Researcher: The target is the DNA/RNA-binding protein Alba.

Target sequence: MSTEARDTIFIGKKPLMAYVTSTLIQLANIPSVNIKARGLSIGRAVDVAQIIARKTENAGYSIGEIKIGSESLESQDGRTRNVSTIEIEVKRNQA

Starting nanobody, numbered sequentially along the chain: QVQLVESGGGMVQPGGSLRLSCAASGFTSNIIFSSWVRRAPGKGPEWVSTIFEDDGITSYADSVKGRFTISRDNAKNTLYLQMNSLKPEDTALYYCATLIIGGGRLFLHWGQGTQVTVSS

The two are predicted to dock like this:
């Protein structure tokens, strides 16, 4: 069974190991995956990336580029607020 | 030659139980995890549960937590899924998958699946 490969995993409220599993499955299909999160989920994204790095350390995968940023979101009352973001690349090292 | 063969599926009434097995052959080493994934009619694949080889940590989708238990018998090279309190929404083709490391890459192996049908 196979699905279309996805290069991005968005961290939400599922158990951390669900995201670890999903990311590892994608890494079997493509050489690089980005883990993204916003706000309170940023720590969870870092945890997921670190677990993957540990489980793949002898397989030639590593943490690549890390980007932090900010997004403006409009709340229900019409006001905008900024929320922090992170993108963490996990990639296969050069063969 | 790595082969995964699932068994133990069938028809069961809501509230019933089944135990799925996934027998592996050709495997010798370097397993990262084994998982169950299911595909309901007309839907894409849904992750069910994973067990990691190195530390034995298990994890479950919220929809099955408390009802399903993943386990592995390393002496028999067999992965199990104990499914209790089955619901009609658990009806699906259940696949086992094993992720291994080889040559600096990850390789995912799948079985052919075993059908579980939960209906009154």
């Amino acid at each position: 069974m196979s699905t279309e490969a996805r290069d991005t995993i968005f961290i939400g409220k599922k158990p951390l190991m669900a995201y670890v599993t999903s990311t590892l499955i994608q890494l079997a299909n493509i050489p690089s995956v980005n883990i993204k999160a916003r706000g309170l989920s940023i720590g969870r994204a870092v945890d997921v990336a670190q677990i993957i790095a540990r489980k793949t350390e002898n397989a030639g995968y590593s943490i690549g580029e890390i980007k932090i940023g900010s997004e403006s979101l409009e709340s229900q009352d019409g006001r905008t607020r900024n929320v922090s973001t992170i993108e963490i690349e996990v990639k296969r090292n050069q063969a | 030659q790595v082969q995964l063969v699932e068994s133990g599926g069938g028809m069961v009434q809501p509230g019933g139980s089944l135990r799925l097995s996934c027998a592996a052959s050709g495997f010798t080493s370097n397993i990262i995890f084994s998982s169950w994934v299911r595909r309901a009619p007309g839907k894409g694949p849904e992750w069910v549960s994973t067990i990691f080889e190195d530390d034995g940590i298990t994890s479950y989708a919220d929809s099955v937590k408390g009802r399903f238990t993943i386990s592995r018998d390393n002496a028999k090279n067999t992965l199990y899924l104990q499914m209790n309190s089955l619901k009609p929404e658990d009806t699906a083709l259940y696949y086992c998958a094993t992720l291994i490391i080889g040559g600096g890459r990850l390789f995912l192996h799948w079985g052919q699946g075993t059908q579980v049908t939960v209906s009154s």

Modeller: Every structure and binding outcome here comes from computational prediction, not measurement.

Researcher: What does I32L do in the binder's CDR1?

Modeller: Predicted binding is improved, and this candidate becomes the reference. Ile32 only grazes the target's Leu24, Lys55 and Thr56, whereas leucine rests against Leu24 and Lys55. Branching farther from the backbone probably helps it reach their nonpolar carbons.

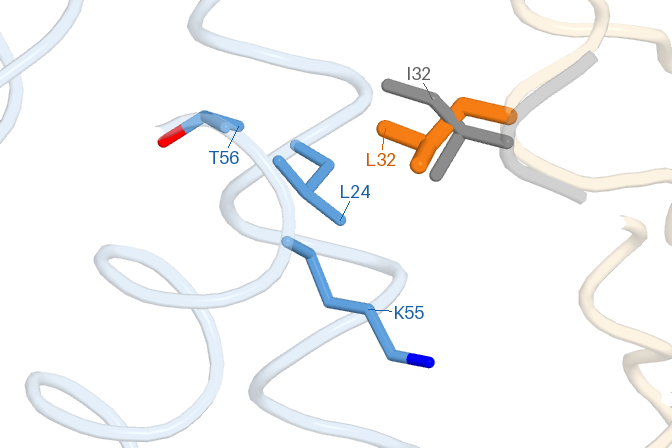
I32L beside target Leu24, Lys55 and Thr56, with the old side chain gray, the new one orange and target residues blue. Throughout, dashed lines are the polar contacts of just the one model drawn; the discussion ignores those that don't recur across predictions.

Researcher: And G104M/L106K in CDR3?

Modeller: It is a far poorer predicted binder. In the reference, Leu106 nestles against the target's Leu27, Ala28 and Tyr61, while Gly104 makes little contact. The candidate cannot be placed reliably, so its contacts are unknown. A charge on that nonpolar patch is a plausible cause, but methionine may contribute.

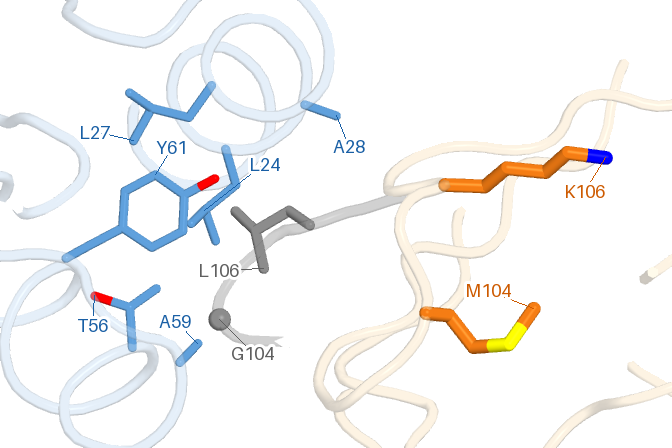
G104M/L106K overlaid on the reference pose, near target Leu27, Ala28 and Tyr61.

Researcher: What about N30P/I101L?

Modeller: The modelled interaction gets weaker. Position 30 in CDR1 has no lasting target contact as either residue, and position 101 in CDR3 leans on the target's Ala59 before and after. The contacts don't explain the loss.

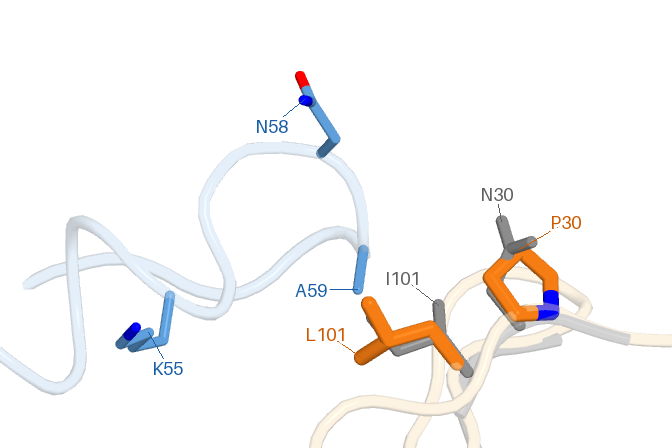
N30P/I101L, with target Lys55, Asn58 and Ala59.

Researcher: And I101L alone?

Modeller: It is expected to hurt even without the proline, so Ile101 stays. Both isomers meet the target's Ala59; isoleucine's branching near the backbone may suit the loop's shape better.

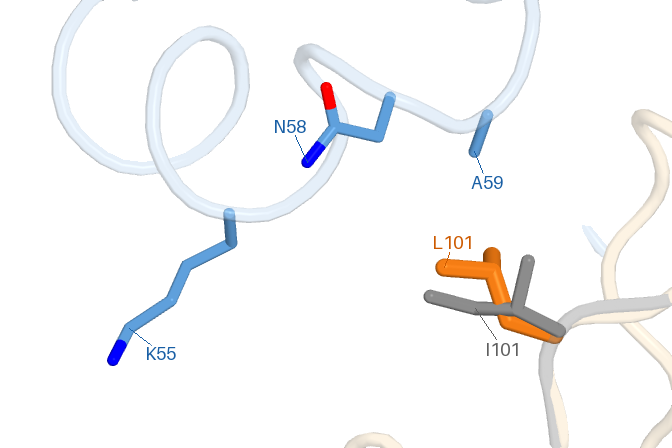
I101L near target Lys55, Asn58 and Ala59.

Researcher: How does L99I/G103P in CDR3 fare?

Modeller: It is a better predicted binder, and both substitutions enter the reference. Ile99 keeps leucine's contact with target Leu24 and adds Ile25, on the same helix. Position 103 makes no stable contact either way, though proline could stiffen the loop. Binder Arg105 also gains a hydrogen bond to the backbone of target Ala28. Neither substitution can be credited alone.

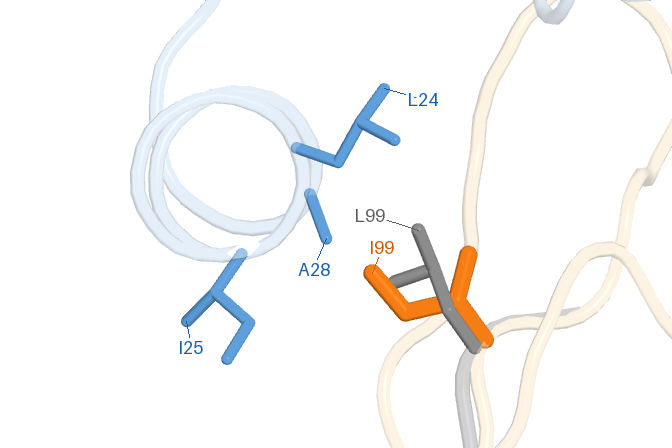
L99I beside target Leu24, Ile25 and Ala28.

Researcher: What happens with D55E/L106F?

Modeller: Predicted binding is reduced. Phe106 covers more of the target than leucine, adding Leu24, Leu27, Thr56 and Ala59, but loses the backbone hydrogen bond to Tyr61. In CDR2, Glu55 gives up aspartate's salt bridge with target Lys55. Either loss might outweigh the extra packing.

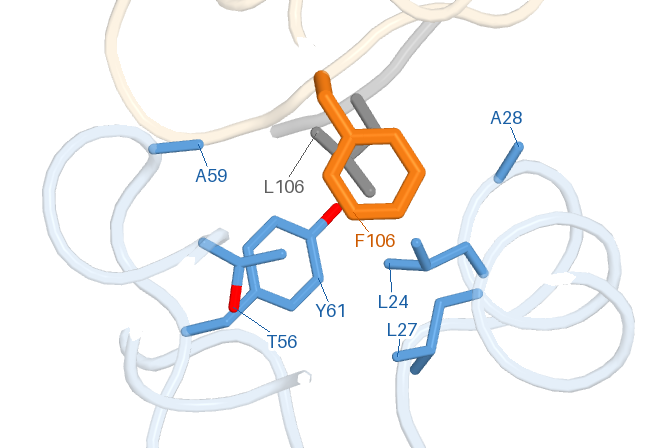
L106F among target Leu24, Leu27, Ala28, Thr56, Ala59 and Tyr61.

Researcher: And D55S/I101N?

Modeller: This is expected to be a weaker binder. Uncharged Ser55 only skims target Lys55, where aspartate forms a salt bridge. Asn101 still meets target Ala59, but sets a polar amide against a methyl group. Either substitution could be responsible.

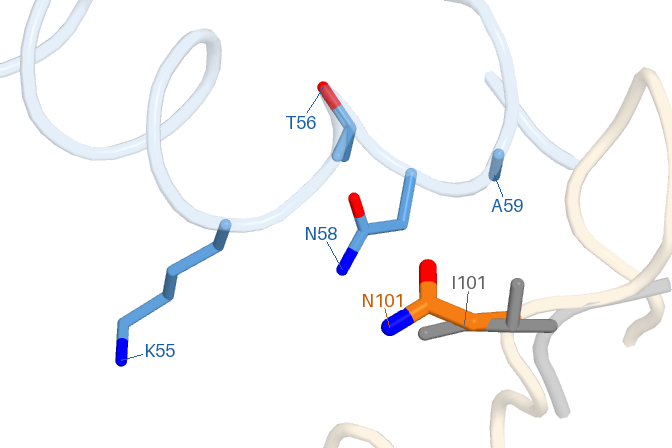
I101N near target Lys55, Thr56, Asn58 and Ala59.

Researcher: What does G104N do in CDR3?

Modeller: Predicted binding is essentially unchanged, so the reference keeps glycine. Both residues merely brush the target's Ala59 and Arg92, suggesting a position at the rim of the interface.

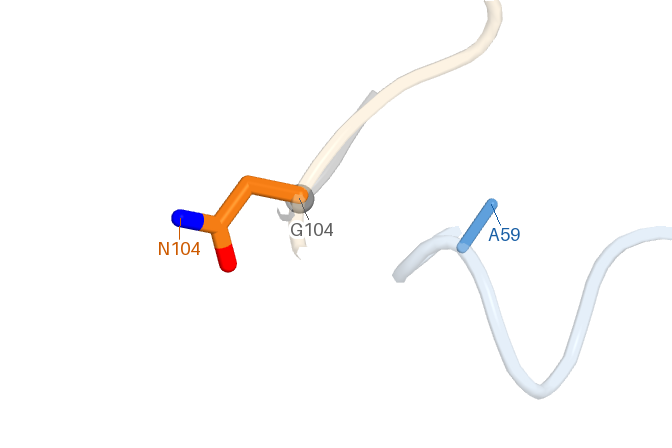
G104N beside target Ala59.

Researcher: And F107Y, in the same loop?

Modeller: The modelled interaction stays about as strong, and Phe107 remains. Either ring has only glancing contact with target Ala28, so the added hydroxyl apparently finds no useful partner.

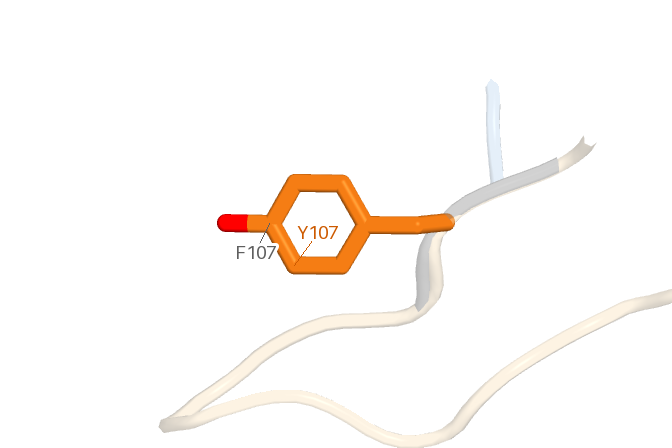
F107Y, with no target residue near enough to draw.

Researcher: What about S35R/R105P?

Modeller: Predicted binding is sharply reduced. Arg105 in CDR3 hydrogen-bonds to the backbone of target Ala28 and pairs its own backbone with that of Ala59. Proline, which lacks both a polar side chain and a backbone NH, loses these bonds and lies against target Arg92. In CDR1, Ser35 scarcely reaches target Thr21, while the bulky arginine presses on Ile25. The lost bonds, a charge beside a hydrophobic residue, or both could explain the drop.

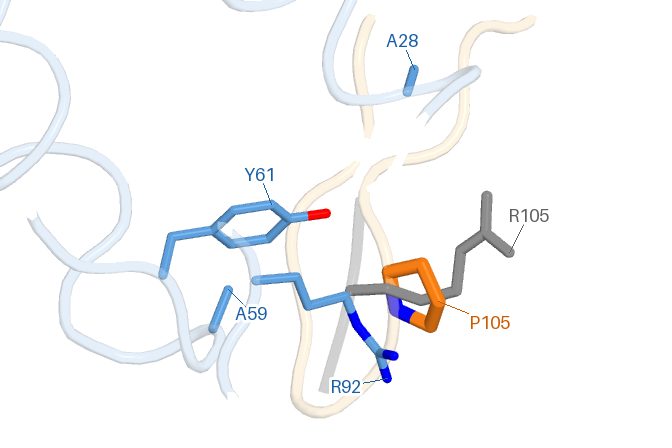
R105P with target Ala28, Ala59, Tyr61 and Arg92.

Researcher: How does F52D/L108M compare?

Modeller: It is about an equal predicted binder and is not carried forward. In CDR2, Phe52 lies against target Met17, Leu24 and Lys55; aspartate trades that for a salt bridge to Lys55, while binder Asp55 loses its own. In CDR3, Met108 settles on target Ile25, which leucine only grazes. Gains and losses may cancel.

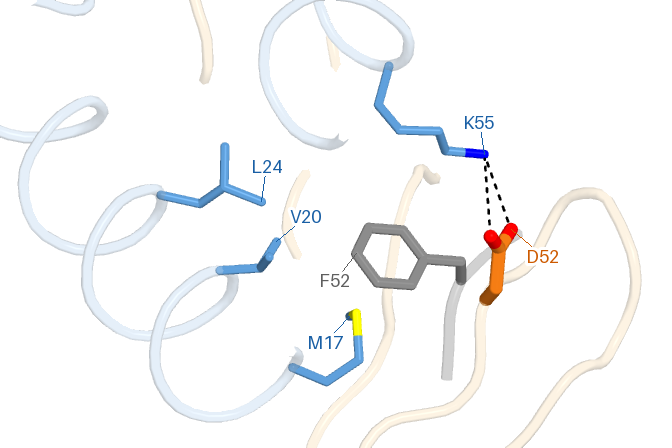
F52D near target Met17, Val20, Leu24 and Lys55.

Researcher: And G104Y?

Modeller: It is expected to make little difference, so glycine stays. Tyrosine replaces glycine's faint contacts with packing against target Gln94, but that residue is near the chain's end and may be too mobile to offer much.

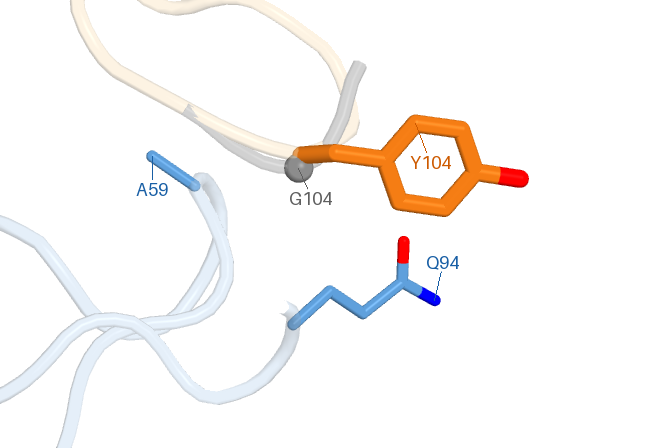
G104Y with target Ala59 and Gln94.

Researcher: What does L106G do?

Modeller: The modelled interaction gets much weaker. Glycine retains the backbone hydrogen bond to target Tyr61 but loses leucine's packing against Ala28 and Tyr61. This points to the hydrophobic side chain as an anchor, though glycine may also loosen the loop.

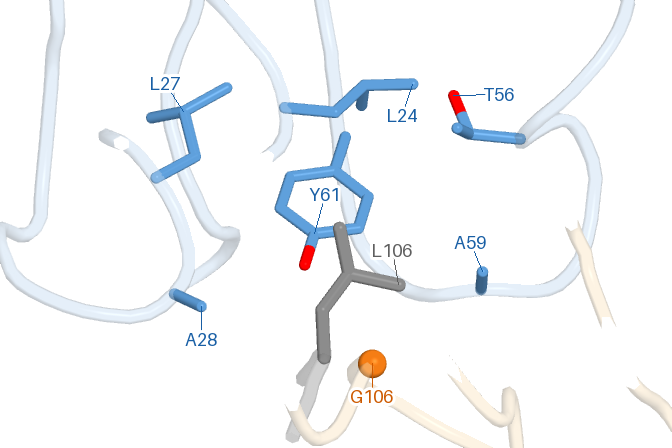
L106G facing target Leu27, Ala28 and Tyr61.

Researcher: And L32V in CDR1?

Modeller: It is a poorer predicted binder. Leucine sits against target Leu24 and Lys55, whereas the shorter valine hardly reaches Lys55. Like the original isoleucine, it branches close to the backbone, which supports the idea that reach matters here.

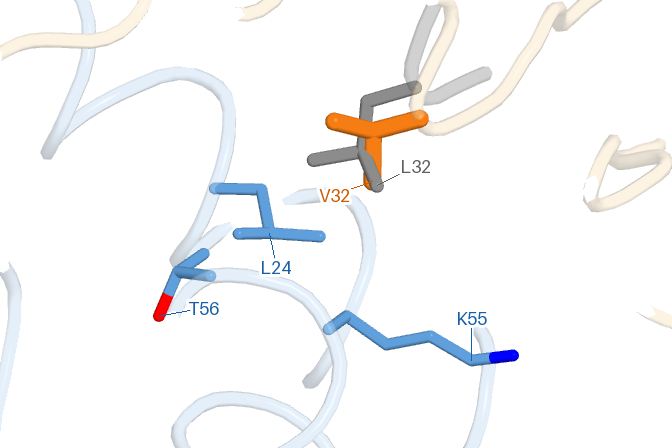
L32V beside target Leu24, Lys55 and Thr56.

Researcher: What about E53L/I100V?

Modeller: Predicted binding holds roughly level, and the reference stands. Neither position 53 in CDR2 nor position 100 in CDR3 engages the target consistently, before or after, which probably explains why even removing a charge matters little.

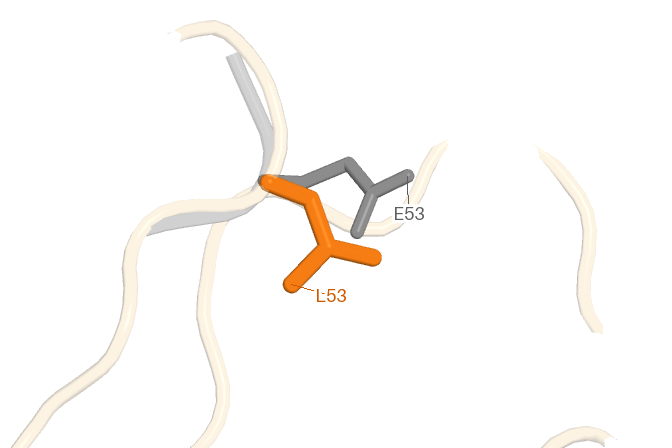
E53L, with no target residue within drawing range.

Researcher: And I99V/L108A in CDR3?

Modeller: The pair is expected to help, and both are kept. Val99 only brushes target Ile25, giving up isoleucine's packing on Leu24 and Ile25. Leu108 skims target Ile25, Ala28 and Asn29, and alanine skims just Ala28. These thinner contacts don't explain the gain. Smaller side chains may let the loop settle differently, but their separate effects are unknown.

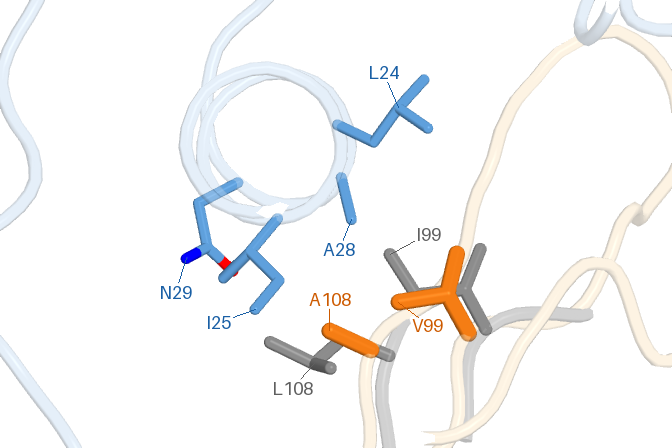
I99V/L108A near target Leu24, Ile25, Ala28 and Asn29.

Researcher: Which design is best overall?

Modeller: That candidate, a far better predicted binder than the starting nanobody, with a confidently modelled interface. Relative to the start, it carries I32L/L99V/G103P/L108A.

Final sequence: QVQLVESGGGMVQPGGSLRLSCAASGFTSNILFSSWVRRAPGKGPEWVSTIFEDDGITSYADSVKGRFTISRDNAKNTLYLQMNSLKPEDTALYYCATVIIGPGRLFAHWGQGTQVTVSS

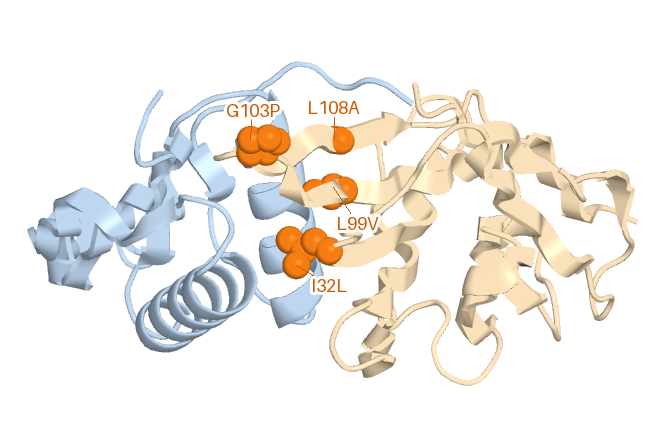
The whole final complex, with Alba pale blue, the binder pale orange and the side chains of I32L/L99V/G103P/L108A as orange spheres.

Researcher: What does this target want from a binder?

Modeller: The predictions favor hydrophobic cover for Alba's helical face at Met17, Thr21, Leu24 and Ile25, supplied by the binder's Leu32, Phe33, Trp47 and Phe52, with Thr50 hydrogen-bonding to target Thr21. At binder position 32, leucine does better than isoleucine or valine. Target Lys55 appears to want acidic partners, here the binder's Asp54 and Asp55.

In CDR3, they favor Ile101 against target Ala59, Arg105 bonded to the target's backbone, and Leu106 against target Ala28 and Tyr61. Small side chains at 99 and 108 do well together, in a loop carrying Pro103.

They argue against removing the side chain of binder Leu106 or putting leucine at 101. Lysine or phenylalanine at 106, proline at 105, arginine at 35, asparagine at 101 and glutamate or serine at 55 are also suspect, though each appears only alongside another substitution. The substitutions tried at binder positions 53, 100, 104 and 107 bring no predicted gain, and more contact alone does not ensure a stronger modelled interaction.